# Shaping a helical minibinder against pyridoxal kinase

A methionine, flanked by an arginine and a valine, occupied a loop of pyridoxal kinase, the enzyme that phosphorylates vitamin B6. That loop and the nearby helices formed the site for a 74-residue minibinder.

Target sequence: MSHVIRDQAPEPKSQRGGSVHSPKQLKYVPQNLYPVYKNKLVPVADIITPNQFEAELLTGKNISTEKDAVEVMDLLHAMGPDTVVITSSNLPSRLGDRFLVSLGSQRHVRPDGSRTTQRVRIEVPKVDAVFVGTGDLFAAMLLAWTHHYPNDLKTACEKTFSVMHHVIQRTISYAHELAGPGRRPSPPQLELRMVQSKADIEDPAIVTEATVIS

Starting binder sequence: PTEEELRNENRVILTVLSAFAKYQAEAGGLSREERVELFKRMTTPEGMKKYSGRYSPEEIEYARDLLVSLFGPR

Predicted complex (target, then binder):
């Protein structure tokens, strides 16, 4: 599930959330978490990162074209968040079927009171492996880079996706080395190599380009 | 370092980053200045103390250094 992150706003729209540090903190794991997510978290969030299925479920609108995705992101903005990134979609990539399309949209208010929206498309290589925690890492990286580039979603996304690429590729490389030739890595071997990736996390070489689409 | 030690360190980093992101989301209604102040409080030794006992002091300091690098002044 995508992460809900509240970013800076001139005036708050809703109440502050709770803590997640206690071992007895309740977590809603069942598939029925959707009503809480939609009605309680999304309205107060500054940043949401749904996948296509979640974005369609939240808005009631299916994404079949890039125009549909833009309309869905505008509907998500109307629910509260000023920053929306659809982390994966079934839209065809210009780079072929080994890539997927991610889309981002960010609203902000200029000093003169006018509103702007920047929208980007990102072509992301598909990876034939399952990882734990990539959503958590993505949300944290997007928060960090939008913090440093609050009016430049293109740069924030390029850095975020580039960090993800470097961490994932390093994780795969270590996992294969540990598993040995001809063997498939086990789930523990595919745990994200965060410490080993510190330099790439802090200052990634840009390997993912975002295209401004409006 | 052993493979288990590396996995523990990796989990600490991800845990701290994830908790930070979630806490920022749940602290809605904060101005940018208030969010910077919250970040500063979360990265003090006192703010990081909740991870003591589960992780070594070295692992916690590594996570703190990363948070400061990512969210502090550049």
């Amino acid at each position: 599930m995508s992460h809900v992150i509240r970013d800076q706003a001139p005036e708050p729209k809703s109440q502050r959330g709770g803590s997640v540090h206690s071992p007895k903190q309740l977590k809603y794991v069942p598939q029925n978490l959707y009503p809480v997510y939609k009605n309680k978290l999304v309205p107060v969030a500054d940043i949401i990162t749904p996948n296509q299925f979640e974005a369609e479920l939240l808005t009631g609108k299916n994404i079949s074209t890039e125009k549909d995705a833009v309309e869905v992101m505008d509907l998500l903005h109307a629910m509260g968040p000023d920053t929306v990134v659809i982390t994966s979609s079934n839209l065809p990539s210009r780079l072929g079927d080994r890539f997927l399309v991610s889309l981002g949209s960010q609203r902000h208010v200029r000093p003169d009171g006018s509103r702007t929206t920047q929208r980007v498309r990102i072509e992301v290589p598909k990876v034939d492996a399952v990882f734990v925690g990539t959503g958590d890492l993505f949300a944290a990286m997007l928060l960090a880079w939008t913090h440093h580039y609050p009016n430049d979603l293109k740069t924030a996304c390029e850095k975020t996706f580039s960090v993800m690429h470097h961490v994932i590729q390093r994780t795969i490389s270590y996992a294969h080395e540990l598993a040995g030739p001809g063997r498939r890595p086990s789930p523990p071997q595919l745990e994200l190599r965060m410490v080993q990736s510190k330099a790439d996390i802090e200052d990634p070489a840009i390997v993912t380009e975002a295209t401004v689409i409006s | 370092p052993t493979e288990e030690e590396l996995r523990n360190e990796n989990r600490v980093i991800l845990t701290v980053l994830s908790a930070f992101a979630k806490y920022q989301a749940e602290a809605g209604g904060l101005s940018r200045e208030e969010r910077v102040e919250l970040f500063k409080r979360m990265t003090t030794p006192e703010g990081m103390k909740k991870y003591s006992g589960r992780y070594s002091p070295e692992e916690i300091e590594y996570a703190r250094d990363l948070l400061v690098s990512l969210f502090g002044p550049r």

Every structure described here was a computed model of the complex, and every binding outcome a prediction rather than a measurement. Each mutant was built on and compared with the reference, the best design up to that point.

## 1. L14K

In simulations of the complex, the L14K mutant bound far less favorably than the reference. L14, in the binder's first helix, had rested against target G133, L137 and M194, whereas the mutant could not be placed reliably on the target. A charged amine was probably too costly to bury among these nonpolar neighbors. Leucine was retained.

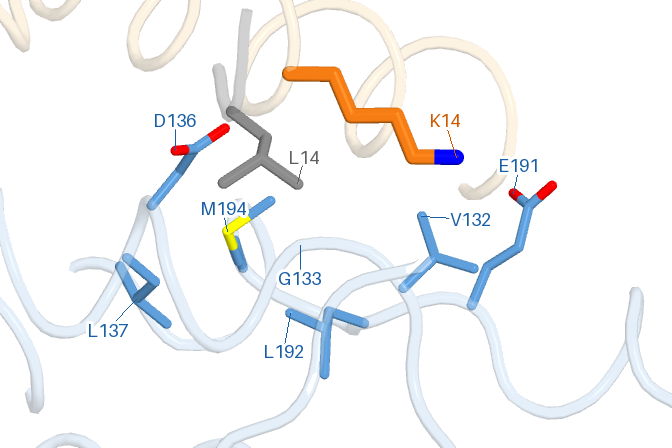
L14K, with the old side chain in gray, the new one in orange and target residues, including G133, L137 and M194, in blue. These views use one predicted model apiece and draw its polar contacts as dashes; a bond that most other predictions lack is treated as absent in the text.

## 2. R32N

R32N was predicted to make a poorer binder and was not kept. The arginine, in the binder's second helix, had donated a hydrogen bond to the backbone of target H147. Asparagine made no lasting contact, perhaps because it was too short to span the gap.

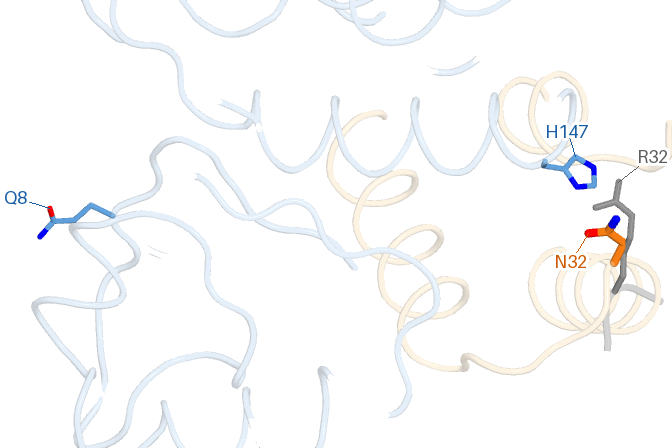
R32N beside target Q8 and H147.

## 3. L6Q+G29D

Relative to the reference, L6Q+G29D was expected to bind worse, and the pair was dropped. Binder position 6 grazed target R193 and Q196 as either leucine or glutamine, while loop position 29 had no stable partner before or after. The contacts did not explain the loss, although replacing a flexible glycine can strain a loop.

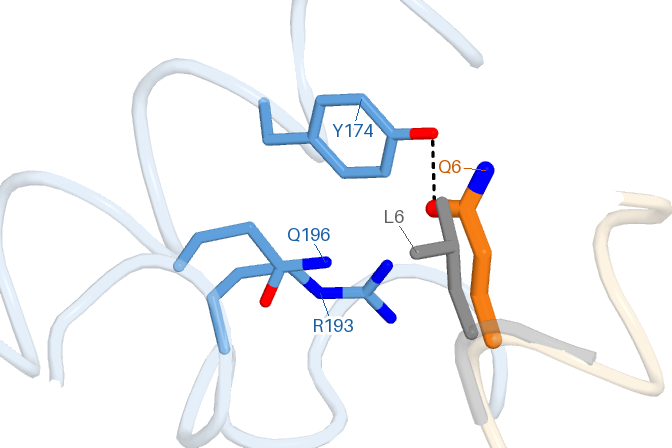
L6Q near target Y174, R193 and Q196.

## 4. L6I+F71I

As for L6I+F71I, the modeled binder ended up binding far worse, with no dependable position on the target. Binder L6 had only brushed target R193 and Q196, but F71, in the fourth helix, had lain against target L143 and A144 and hydrogen-bonded through its backbone to H147. A shorter, branched isoleucine may have covered that surface poorly, though the two mutations were not separated. Neither was kept.

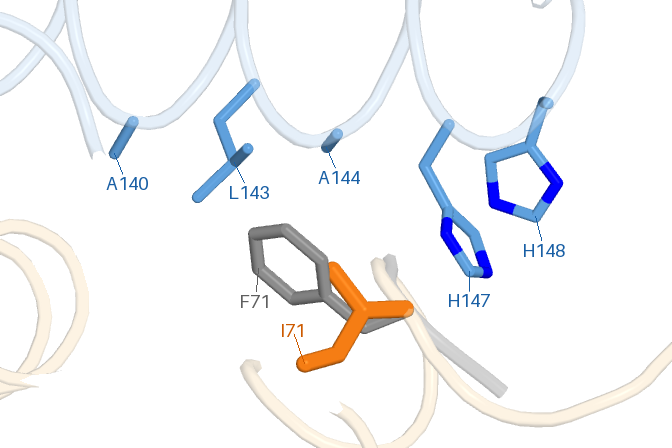
F71I beside target L143, A144 and H147.

## 5. L17F

For L17F, the computed verdict was an impaired binder. Leucine had lightly touched target L137, A140, M141 and M194, and phenylalanine pressed against all four. Other contacts appeared too, but binder L14 lost its packing on target L137. The larger ring may have crowded the site rather than filled it, and leucine stayed.

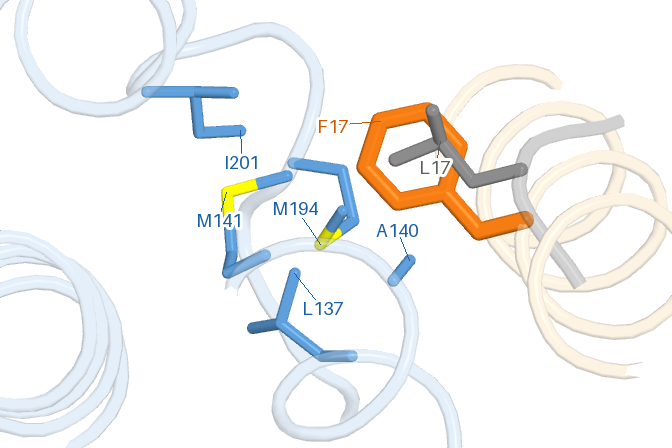
L17F among target L137, A140, M141 and M194.

## 6. D65H

In the simulated complex, D65H bound about as favorably as the reference, which stayed in place. The aspartate, in the binder's fourth helix, had held no persistent contact. Histidine just reached target K198 in a shifted pose, apparently too glancing a touch to matter.

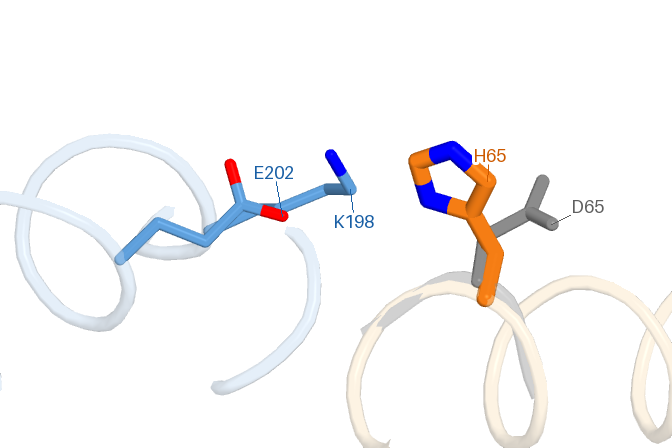
D65H near target K198 and E202.

## 7. E26N+F71R

E26N+F71R gave what was predicted to be a poorer binder and was set aside. Binder position 26 engaged the target in neither form. R71 preserved the backbone hydrogen bond to target H147 but lost the ring's packing on L143 and A144. A charged side chain plausibly suited that nonpolar patch less well, although E26N could also have contributed.

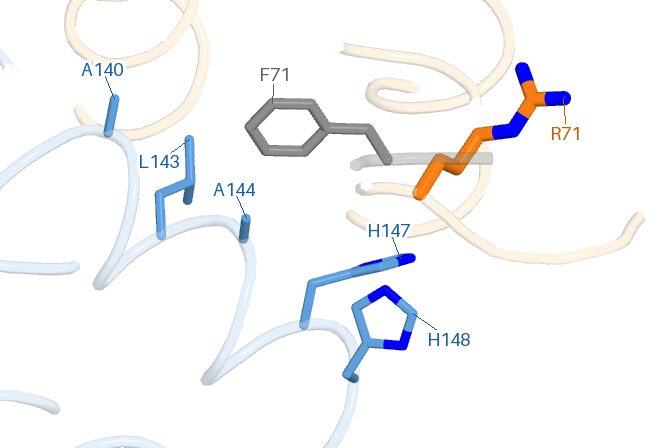
F71R beside target L143, A144 and H147.

## 8. Y23R

Compared with the reference, Y23R was predicted to bind better. Neither tyrosine nor arginine at this first-helix position held a steady contact with the target. Elsewhere, binder L70 gained packing on target A144 and binder L66 lost it on target K198, which offered no clear explanation for the gain. The Y23R mutant became the reference.

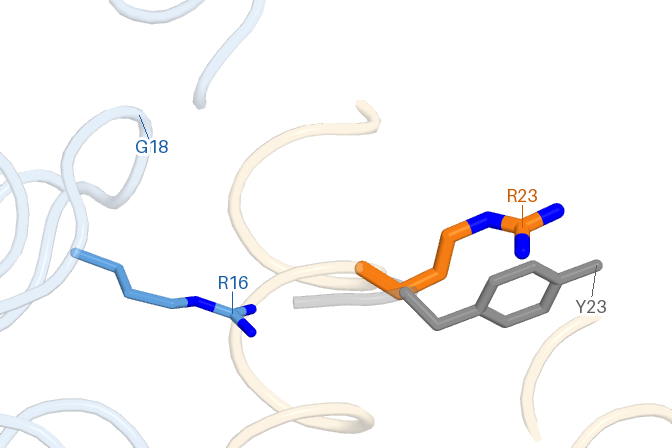
Y23R with target R16 and G18.

## 9. E9F+A25F

With E9F+A25F, the design ended up binding better in the models. In the binder's first helix, E9 had skimmed target V195 and A25 had skimmed target V44. F9 now packed against V195, and F25 against target I47 and A139. Both rings thus reached nonpolar surface that had been little used, a plausible source of the gain, though their separate shares were unknown. Both joined Y23R in the new reference.

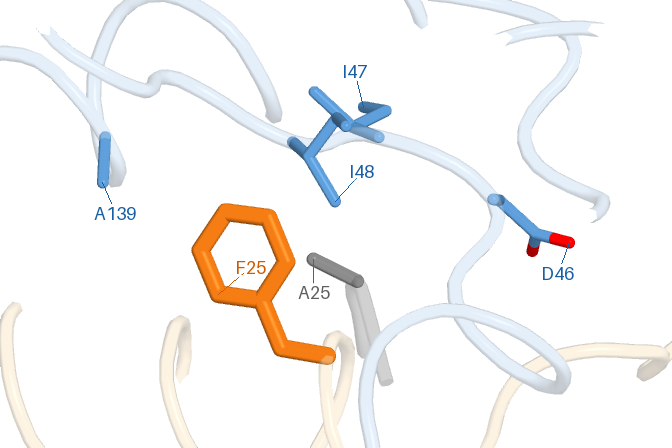
A25F among target D46, I47, I48 and A139.

## 10. R32E

The predicted verdict on R32E was an equivalent binder, so arginine remained. Glutamate gave up the hydrogen bond to the backbone of target H147 but still touched that residue lightly. Neither that bond nor a positive charge therefore seemed essential in this reference. The earlier loss with asparagine may have reflected its shorter reach or the different background.

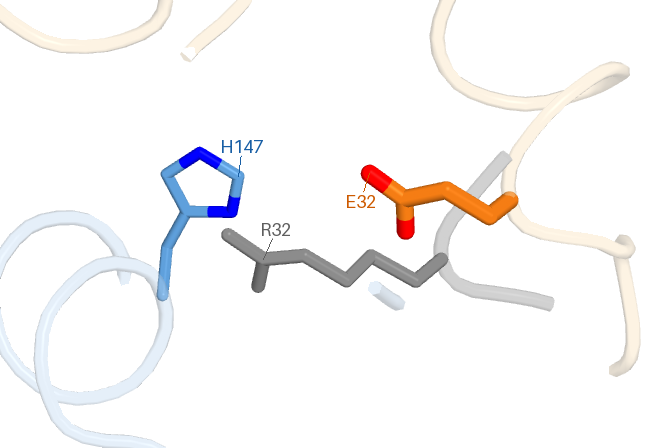
R32E beside target H147.

## 11. L17S+F71N

In simulations, L17S+F71N bound far less favorably than the reference and found no reliable binding mode. Binder L17 had sat loosely by target A140, M141 and M194, while F71 had covered target L143 and A144. Two small polar replacements probably stripped too much hydrophobic surface from the binding face. The pair was discarded.

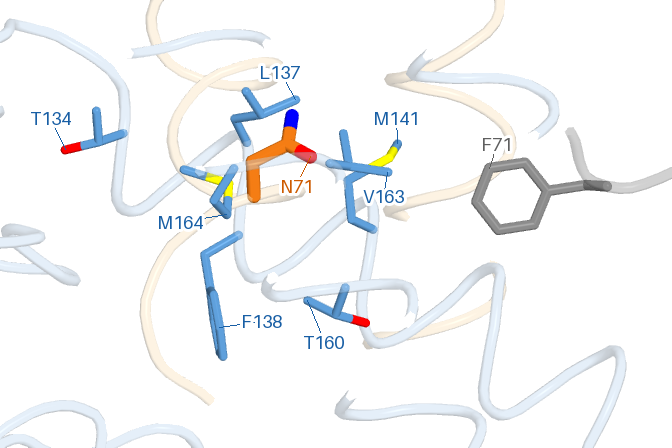
F71N, with the mutant laid onto the earlier design's pose and target residues including L137, F138 and M141 drawn.

## 12. N10L+F71N

N10L+F71N was predicted to be a far poorer binder, and it was not carried forward. Binder N10 had packed against target R193 and M194 and hydrogen-bonded to the backbone of M194 and V195, bonds that a leucine side chain cannot make. The mutant had no trustworthy pose. Because F71N also removed the ring from target L143 and A144, the loss could not be assigned to N10L alone.

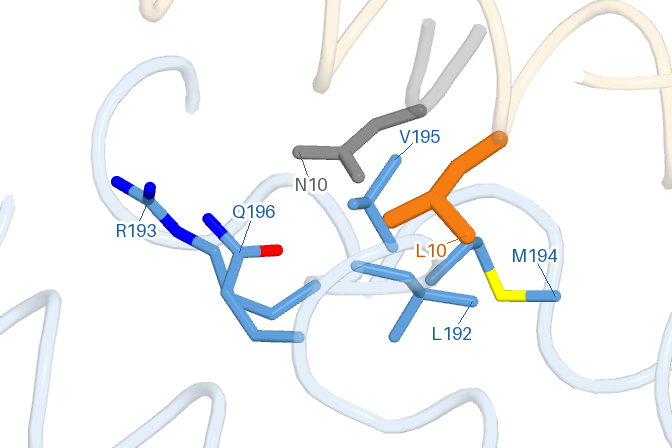
N10L near target R193, M194 and V195, with the mutant laid onto the earlier design's pose.

## 13. L6H+R32L

Relative to the reference, L6H+R32L was expected to bind worse. As the pose shifted, binder position 6 exchanged packing on target V195 for a hydrogen bond to Q196, and position 32 lost its hold on target H147. The new bond may not have repaid the lost contacts, but either mutation could have been responsible. The reference was unchanged.

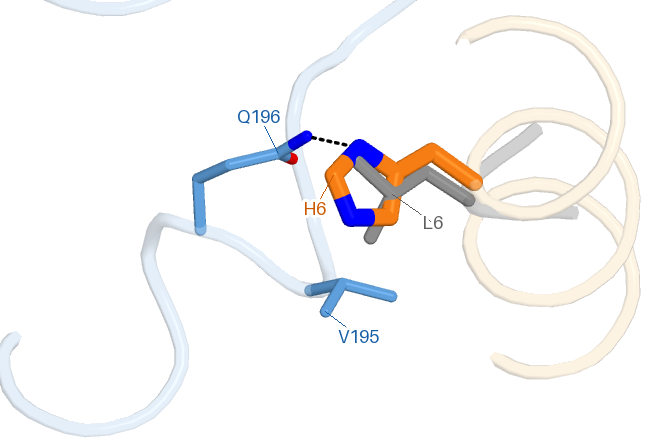
L6H beside target V195 and Q196.

## 14. S18D+R32E

As for S18D+R32E, modeled binding ended up far worse, and the pair was rejected. Binder S18 had sat against target D136, so aspartate brought two negative charges together, and the pose moved. Binder E32 again only grazed target H147. Since R32E alone had been about neutral in the same reference, S18D was the likely cause, presumably through charge repulsion.

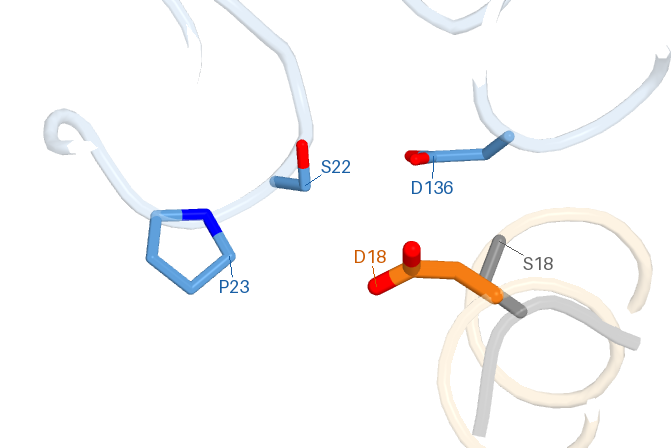
S18D near target S22, P23 and D136.

## 15. F20V+F71Y

For F20V+F71Y, the computed verdict was a severely impaired binder. Binder F20 had leaned on target L143, which valine scarcely reached. Binder Y71 kept the packing on target L143 and A144 and added a hydrogen bond to the backbone of A140. Reduced cover over L143, the cost of burying a hydroxyl, or both may have outweighed that bond. Both phenylalanines were retained.

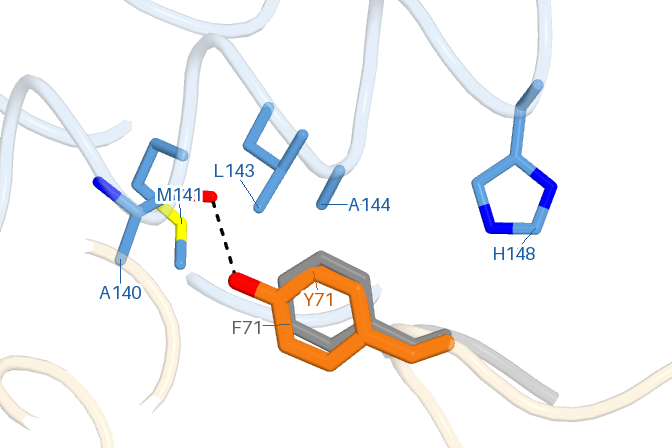
F71Y among target A140, L143 and A144.

## 16. E3V+R11E

In the modeled complex, E3V+R11E bound less favorably than the reference. Two salt bridges disappeared, from binder E3 to target R193 and from binder R11 to target E191. V3 instead met target P188, and E11 found no regular partner. In the shifted pose, binder R7 took over the bridge to E191, but binder N10 lost its bond to the backbone of target M194. Poorer charge matching along this loop was a plausible cause, and neither mutation was kept.

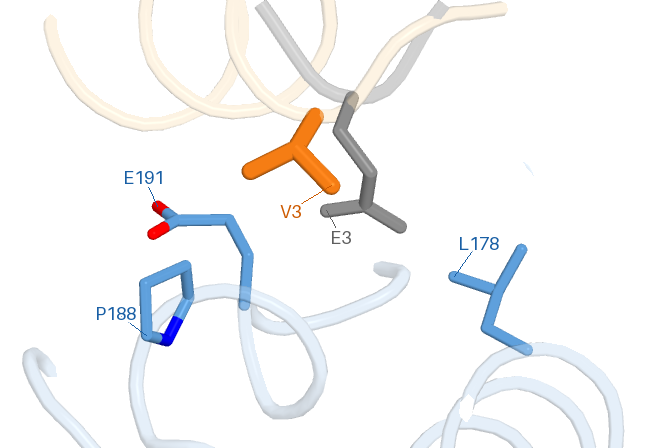
E3V near target L178, P188 and E191, with the old binder laid onto the new pose.

## 17. L6E+A21Q

L6E+A21Q was predicted to make a better binder. Binder position 6 traded packing on target V195 for a salt bridge with R193, which binder E3 relinquished. Binder A21 had rested on target A140, whereas Q21 lay against D136. The pose shifted, and binder N10 gained hydrogen bonds to target Q196 and the backbone of L192 while losing its packing on M194. A closer polar match to the loop may have produced the gain, though neither mutation was tested alone. Both were carried forward.

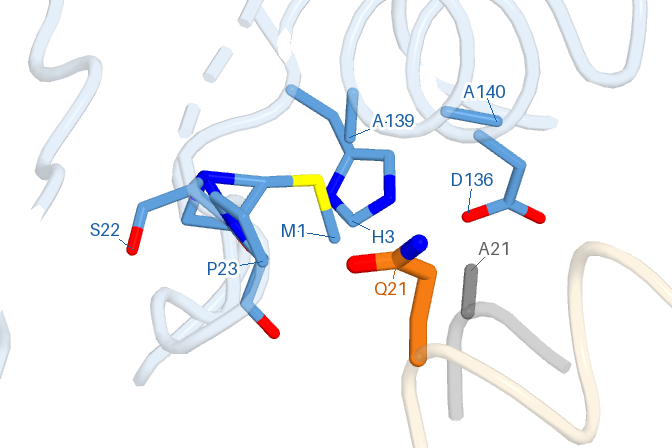
A21Q near target D136, A139 and A140, with the old binder laid onto the new pose.

## What the target favored

The best design combined L6E+E9F+A21Q+Y23R+A25F. It was predicted to bind far better than the starting binder, and its interface was modeled with confidence.

Final binder sequence: PTEEEERNFNRVILTVLSAFQKRQFEAGGLSREERVELFKRMTTPEGMKKYSGRYSPEEIEYARDLLVSLFGPR

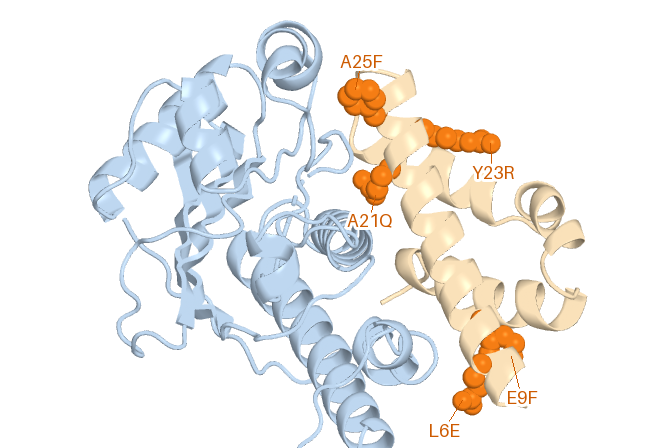
The whole final complex, with the target in pale blue, the binder in pale orange and the side chains that differ from the start as orange spheres.

Along the target loop from E191 to Q196, the predictions favored a mixture of polar and nonpolar partners. In the best design, the amide of binder N10 bonded to the loop's backbone, while acidic E6 and basic R11 paired with target R193 and E191, respectively. Binder F9 and I13 covered target V195, with I13 also reaching M194.

Across the target surface from V132 to A144, the predictions favored hydrophobic side chains of suitable size. These were leucine at binder positions 14 and 17, and phenylalanine at 20 and 71 over target L143. Every mutant that replaced F71 fared worse, although each also carried a second mutation. Binder F25 added nonpolar contact, finally with target L41, and the uncharged polar S18 and Q21 met target D136. Arginine was preferred to tyrosine at binder position 23 for reasons the contacts did not reveal, while R32E and D65H were tolerated.

The predictions argued against lysine at binder position 14, a negative charge at position 18 beside target D136, and a bulky ring at position 17. They also disfavored mutants that removed the N10 amide or disturbed both salt bridges to the loop at once. An added contact was no guarantee of better predicted binding, which appeared to depend more on matching each side chain's size, charge and polarity to the patch it faced.